The target is ATP synthase mitochondrial F1 complex assembly factor 1.

Target sequence: MCLWSLGRYLPMFVLPVQVGTLGSYNMILQYVDTKSVLFTSVHSFKSHGMEKSPPYFILTFYGELLKQKNIVLVRGDIVNPKDVSKVNANKLMEHTVKFYSDINLYKWVDRFNNRPREFEFEDFKRKCKHVLEE

Starting nanobody, numbered sequentially along the chain: QVQLQESGGGSVQPGGSLTLSCAASGYNFESYTTGWFRQAPGKENEGVAAIILKIDIPTYADSVKGRFTISRDNAKDTVYLRMNSLKPEDTAIYYCASNRLFLGFSGPWEYWGQGTQVTVSS

Computed backbone of the complex, before any changes:
């Protein structure tokens, strides 16, 4: 399946974001329409709900050059740099692409969306540490 | 084929408690967000509480925080709304709804129940 096709079937996922060496917090991502991904922190969502927690970061995929140049352009919009640094935005973009496009990683996304009782977040972080760290 | 069935409504005195149930069938319950809405006479529908079942995260409208609790029983494909310290302004028809995403209470909701009446009066 192509990256954009998987977003339609697997519209939601969760990714940790590193805060220095001391810990991490969690982002929820949601595919809205065929090309946009909205990121909101789990903490902000629990504290304020979606109505009062605008997206922290937005990815937009543009496929217009795929046939001619074999590329997909990706735009990342950081809504507030205090919420998401440029470094963490790049990691969120890279991890989103990896988990939705790599055959060994997308199974975690599928589990989260279609078999959530089988998805345990701490187990996910442990088993995907080599991808999620760096 | 998809059904959301609310139950547990009724009349209580101010300060009382009720628990509403929303039984779901015809879709993958755990893959959806389930929310509760209410509509008082002469007012617009408003969101009350929602739970993203995939990650077990509840959210609440400010007017009910600390008084209402949303929870779920995956074995029964059922979401509950436990309502404590009820006030006359909580009087409304309560509806459950579900959607694959949660983009806020004002976002899209695919499936709706028929509603159950809650009345808080002395």
């Amino acid at each position: 399946m192509c990256l954009w096709s998987l977003g339609r079937y697997l519209p939601m996922f969760v990714l940790p974001v590193q805060v220095g060496t001391l810990g991490s917090y969690n982002m929820i991502l949601q595919y809205v329409d065929t090309k946009s991904v909205l990121f909101t922190s789990v903490h902000s969502f629990k504290s304020h709900g979606m109505e009062k927690s605008p997206p922290y970061f937005i990815l937009t995929f543009y496929g217009e050059l795929l046939k001619q140049k074999n590329i997909v352009l990706v735009r990342g919009d950081i809504v507030n740099p205090k919420d998401v640094s440029k470094v963490n935005a790049n990691k969120l973009m890279e991890h989103t692409v990896k988990f939705y496009s790599d055959i060994n990683l997308y199974k975690w996304v599928d589990r989260f969306n279609n078999r959530p009782r089988e998805f345990e977040f701490e187990d996910f972080k442990r088993k995907c540490k080599h991808v999620l760290e760096e | 084929q998809v059904q959301l069935q609310e139950s547990g409504g009724g009349s209580v005195q101010p300060g009382g408690s009720l628990t509403l149930s929303c039984a779901a069938s015809g879709y993958n319950f755990e893959s959806y967000t389930t929310g509760w809405f209410r509509q008082a006479p002469g007012k617009e529908n408003e969101g009350v509480a929602a739970i993203i079942l995939k990650i077990d995260i509840p959210t609440y409208a400010d007017s009910v925080k600390g008084r209402f609790t949303i929870s779920r029983d995956n074995a029964k494909d059922t979401v509950y709304l436990r309502m404590n310290s009820l006030k006359p302004e909580d009087t409304a028809i309560y509806y459950c709804a579900s959607n694959r995403l949660f983009l806020g209470f004002s976002g899209p909701w695919e499936y709706w129940g028929q509603g159950t009446q809650v009345t808080v009066s002395s």

All structures and effects described here are computed predictions, not measurements, and real binding may differ.

## Variant 1: G104P

G104, in the binder's CDR3, only grazes target M50 and E51. Against the target, the G104P variant is predicted to perform worse than the parent sequence, which for now is the starting nanobody. No reliable bound structure emerges. Since glycine contributes little contact, the cost may lie in proline restricting the loop's backbone. G104 stays.

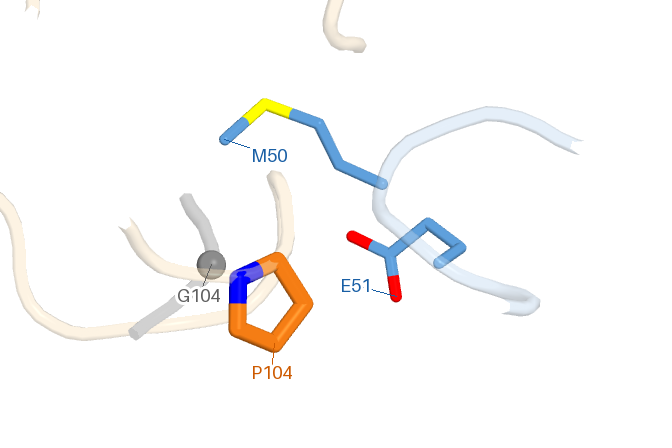
G104P beside target M50 and E51, with the old side chain in gray, the new one in orange and target residues in blue. Each close-up shows one of several predicted models, with close polar atoms joined by dashes; only those that persist from model to model count as bonds in the text.

## Variant 2: L101F

CDR3 residue L101 rests against target P11 and Q30. L101F in the binder greatly weakens predicted binding. The complex cannot be modelled with confidence, but a plausible reason is that the rigid ring does not fit where the smaller leucine does. Leucine is kept.

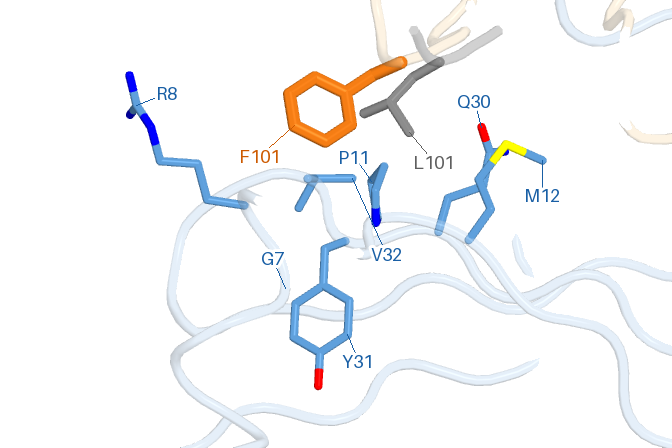
L101F among target residues including P11, M12, Q30 and V32.

## Variant 3: F102W

F102, also in CDR3, lies against target F45 and M50, while its backbone hydrogen-bonds to target Q30. Here F102W lowers predicted binding and is dropped. The binder's placement becomes uncertain. Tryptophan is still hydrophobic and aromatic, so its extra bulk is the likely problem.

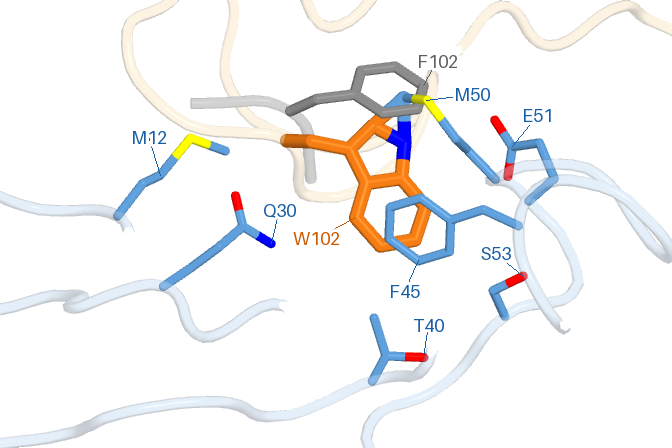
F102W with nearby target residues, including M12, Q30, F45 and M50.

## Variant 4: I57W

I57 in CDR2 meets a target helix at V42, F45 and K46. For the I57W variant, the computed result is a loss of binding relative to the parent sequence. There is no dependable structure to inspect, though the large indole may crowd the helix. I57 remains.

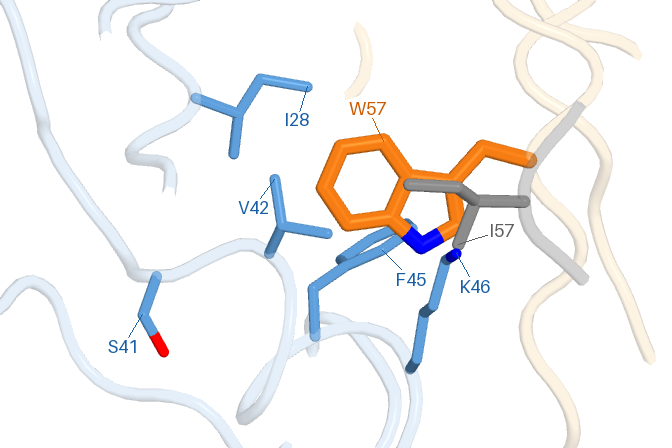
I57W near target residues including V42, F45 and K46.

## Variant 5: K54R

K54 in CDR2 contacts target F112, N113 and P116 and forms a hydrogen bond with N113. K54R is predicted to be affinity-enhancing. Arginine keeps those neighbours, hydrogen-bonds to the N113 backbone and also reaches target M12. With the charge unchanged, the gain may come from the broad, flat guanidinium group, which offers more packing surface than lysine's amine. K54R enters the parent sequence.

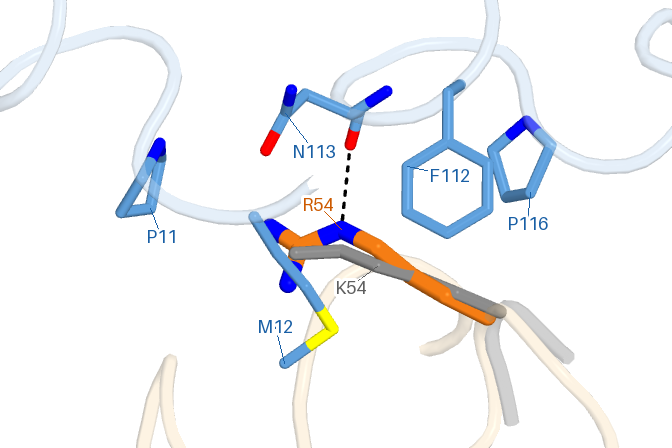
K54R with target P11, M12, F112, N113 and P116.

## Variant 6: I55L

The next CDR2 residue, I55, touches target I28 and F112. Against the target, the I55L variant is expected to perform on par with the parent sequence. Leucine touches the same residues, suggesting that this hydrophobic patch accepts either branching pattern. The mutation is not carried forward.

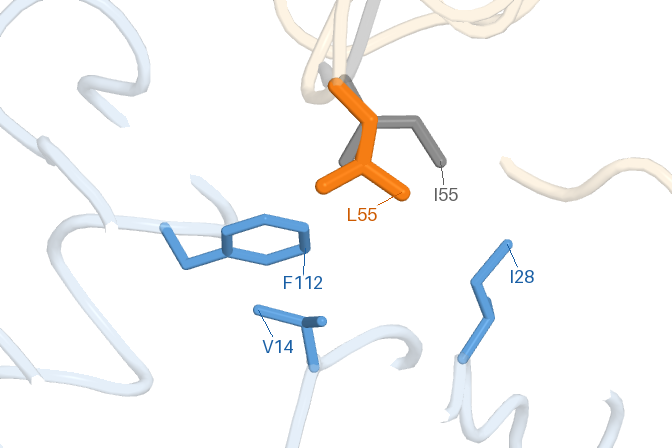
I55L beside target V14, I28 and F112.

## Variant 7: F102N

In the current parent sequence, binder F102 sits against target M50 and retains its backbone hydrogen bond to target Q30. F102N in the binder sharply weakens predicted binding, and no trustworthy complex is obtained. A small polar amide probably cannot replace nonpolar packing, and stripping water from it is costly. The mutation is discarded.

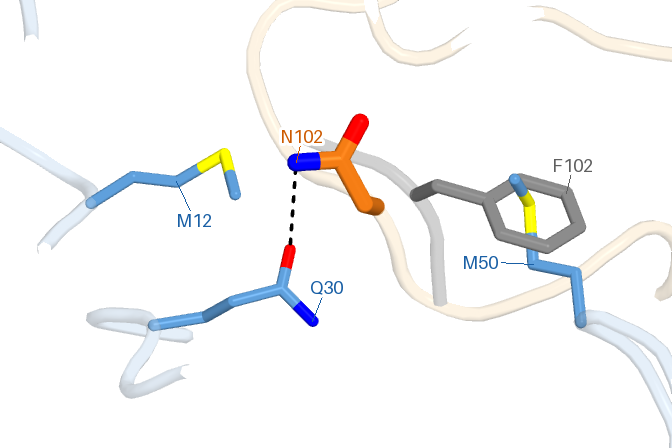
F102N with target M12, Q30 and M50.

## Variant 8: F102I

F102I replaces the same binder phenylalanine, next to target M50 and Q30, with a branched aliphatic residue. Here the mutation raises predicted binding by a wide margin. I102 keeps the backbone hydrogen bond to Q30 and nestles among target M12, Q30, F45 and M50. Taken with the tryptophan and asparagine results, this suggests a site suited to a compact hydrophobic side chain.

CDR2 adjusts as well. Binder A50 now meets target M50, and binder I55 meets target F45, while binder I52 and R54 lose contact with target M12. The hydrogen bond from R54 to the target backbone moves from N113 to F112. F102I joins K54R in the parent sequence.

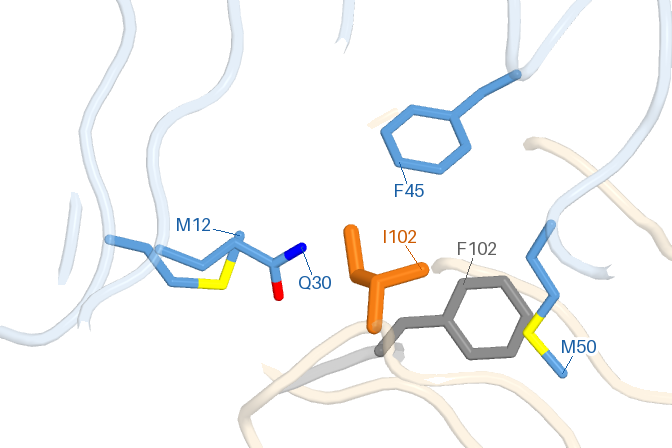
F102I among target M12, Q30, F45 and M50.

## Variant 9: R54K

Binder R54 now lies against target F112 and P116 and hydrogen-bonds to the F112 backbone. For the reversion R54K, modelled binding shows a loss relative to the parent sequence. Lysine touches target M12 and F112, and binder T59 picks up target G49, but the hydrogen bond and the P116 contact are gone. The slimmer side chain seems to cover this site less well, so arginine stays.

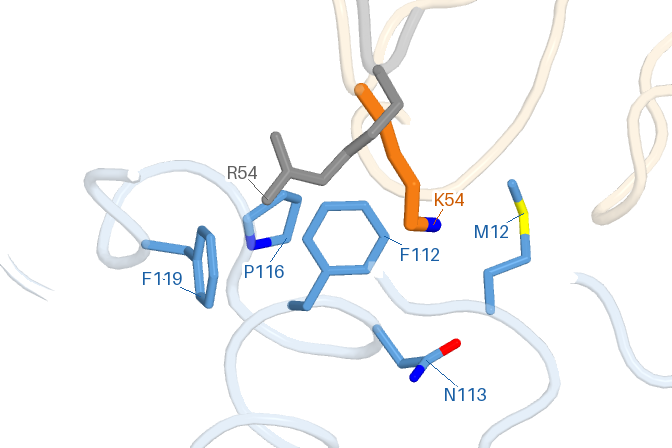
R54K with target M12, F112, N113, P116 and F119.

## Variant 10: F105H

F105 in CDR3 leans on target M50 and E51, and its backbone hydrogen-bonds to E51. The prediction classes F105H as affinity-reducing. Histidine makes only glancing contact with target K52, and the binder shifts. Binder F37, R54 and I55 gain contacts, but I55 leaves target F45, L101 leaves target P11, and T59 loses its hydrogen bond to the target M50 backbone. The smaller, more polar ring probably anchors the loop poorly. F105 is retained.

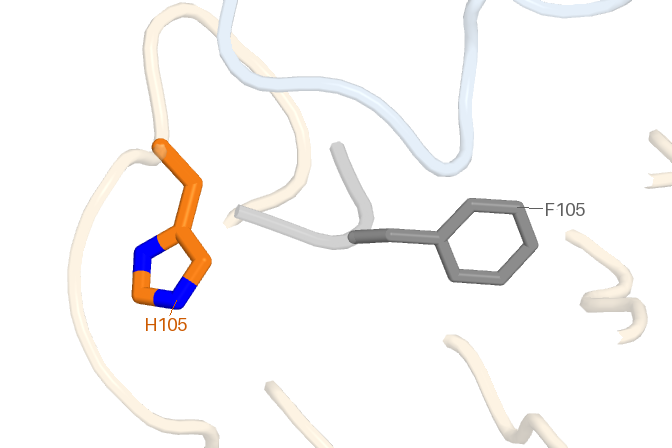
F105H with the old binder laid onto the new pose, where no target residue is close enough to be drawn.

## Variant 11: N28P

N28 in CDR1 rests on target N114. Against the target, the N28P variant is predicted to perform better than the parent sequence. Proline still touches N114. Elsewhere, binder S31 gains a hydrogen bond to the target F112 backbone, and binder I102 loses its packing against target Q30. Proline may hold CDR1 in a shape that favors the new bond. N28P is added to the parent sequence.

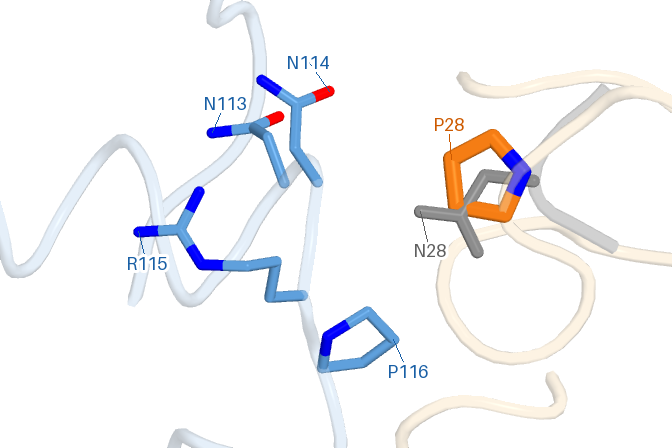
N28P beside target N113, N114, R115 and P116.

## Variant 12: F105Y

F105Y adds a hydroxyl to the CDR3 ring that lies against target M50 and E51. This mutation in the binder is expected to weaken binding severely. Tyrosine instead meets target L38, and the binder moves. Although binder F37 and R54 gain contacts, CDR1 loses its packing against target N114 and R117 and its hydrogen bond to target F112. As with histidine, the original site may not tolerate a polar group on the ring. The parent sequence is unchanged.

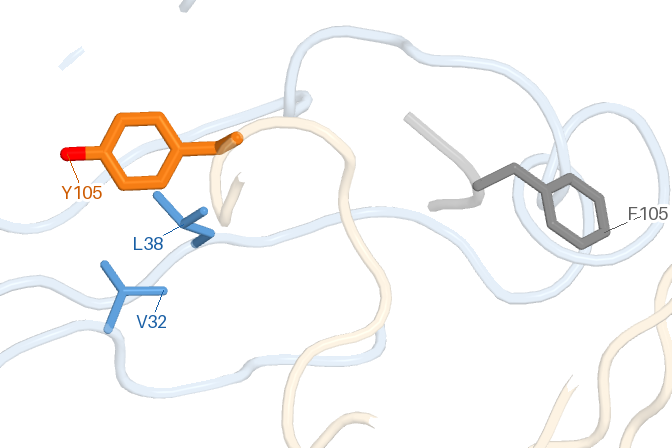
F105Y near target V32 and L38, with the old binder laid onto the new pose.

## Variant 13: R54K

With P28 in place, binder R54 still contacts target F112 and P116 and hydrogen-bonds to the F112 backbone. Here R54K again lowers predicted binding. Lysine keeps only the packing against F112, and renewed packing between binder I102 and target Q30 apparently does not compensate. Positive charge alone seems insufficient, and R54 is kept.

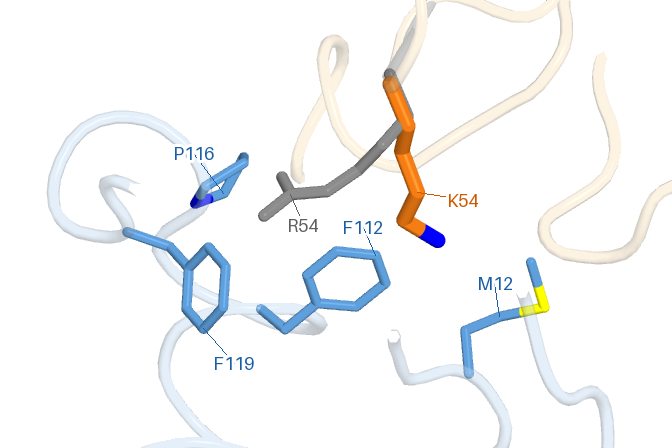
R54K with target M12, F112, P116 and F119.

## Variant 14: I52L

I52 in CDR2 presses against target F45. For the I52L variant, the result is a large loss of predicted binding relative to the parent sequence. No reliable complex is available, so contacts cannot explain why such a small change costs so much. Moving the branch point may disturb a tight fit. Isoleucine stays.

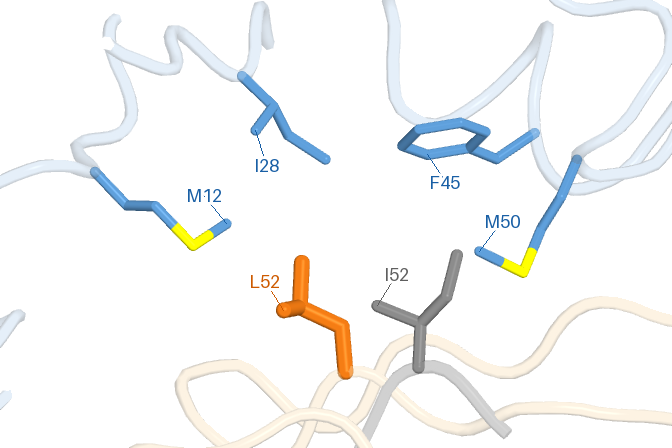
I52L among target M12, I28, F45 and M50.

## Variant 15: R54F

R54F puts an uncharged ring in place of the binder arginine that touches target P116 and F112 and hydrogen-bonds to the latter. The mutation is predicted to be affinity-neutral. Phenylalanine settles against target F112 and F119. Binder S31 trades its hydrogen bond to F112 for contact with target P116, while binder R100 and I102 gain packing against target M12 and Q30, respectively. Aromatic packing may offset the lost hydrogen bonds, suggesting that a broad, flat group matters more here than charge. The mutation is not adopted.

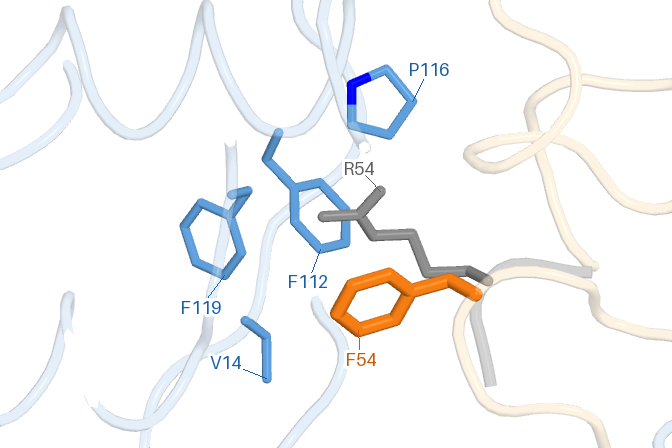
R54F with target V14, F112, P116 and F119.

## The resulting design

The best design overall is N28P/K54R/F102I. It is predicted to bind far better than the starting nanobody, and its interface is modelled with confidence.

Final sequence: QVQLQESGGGSVQPGGSLTLSCAASGYPFESYTTGWFRQAPGKENEGVAAIILRIDIPTYADSVKGRFTISRDNAKDTVYLRMNSLKPEDTAIYYCASNRLILGFSGPWEYWGQGTQVTVSS

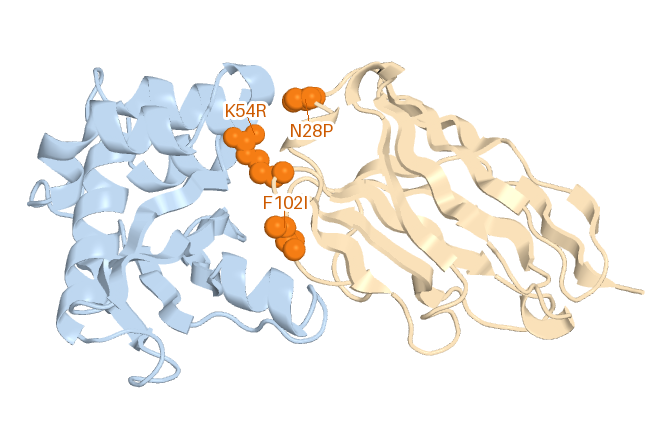
The whole final complex, with the target in pale blue, the binder in pale orange and the N28P/K54R/F102I side chains as orange spheres.

The predictions favor a closely fitted hydrophobic core against target M12, F45 and M50. Binder position 102 does best with compact, nonpolar isoleucine, supported by isoleucine at 52 and 57 and leucine at 101, while position 55 accepts isoleucine or leucine. Binder position 105 favors phenylalanine against target M50 and E51. Along the target stretch from F112 to F119, the preference is for a flat group at binder position 54, either arginine or phenylalanine, and for proline at 28.

In the binder, the predictions argue against larger aromatics at 57, 101 and 102, more polar side chains at 102 and 105, lysine at 54, leucine at 52 and proline at 104.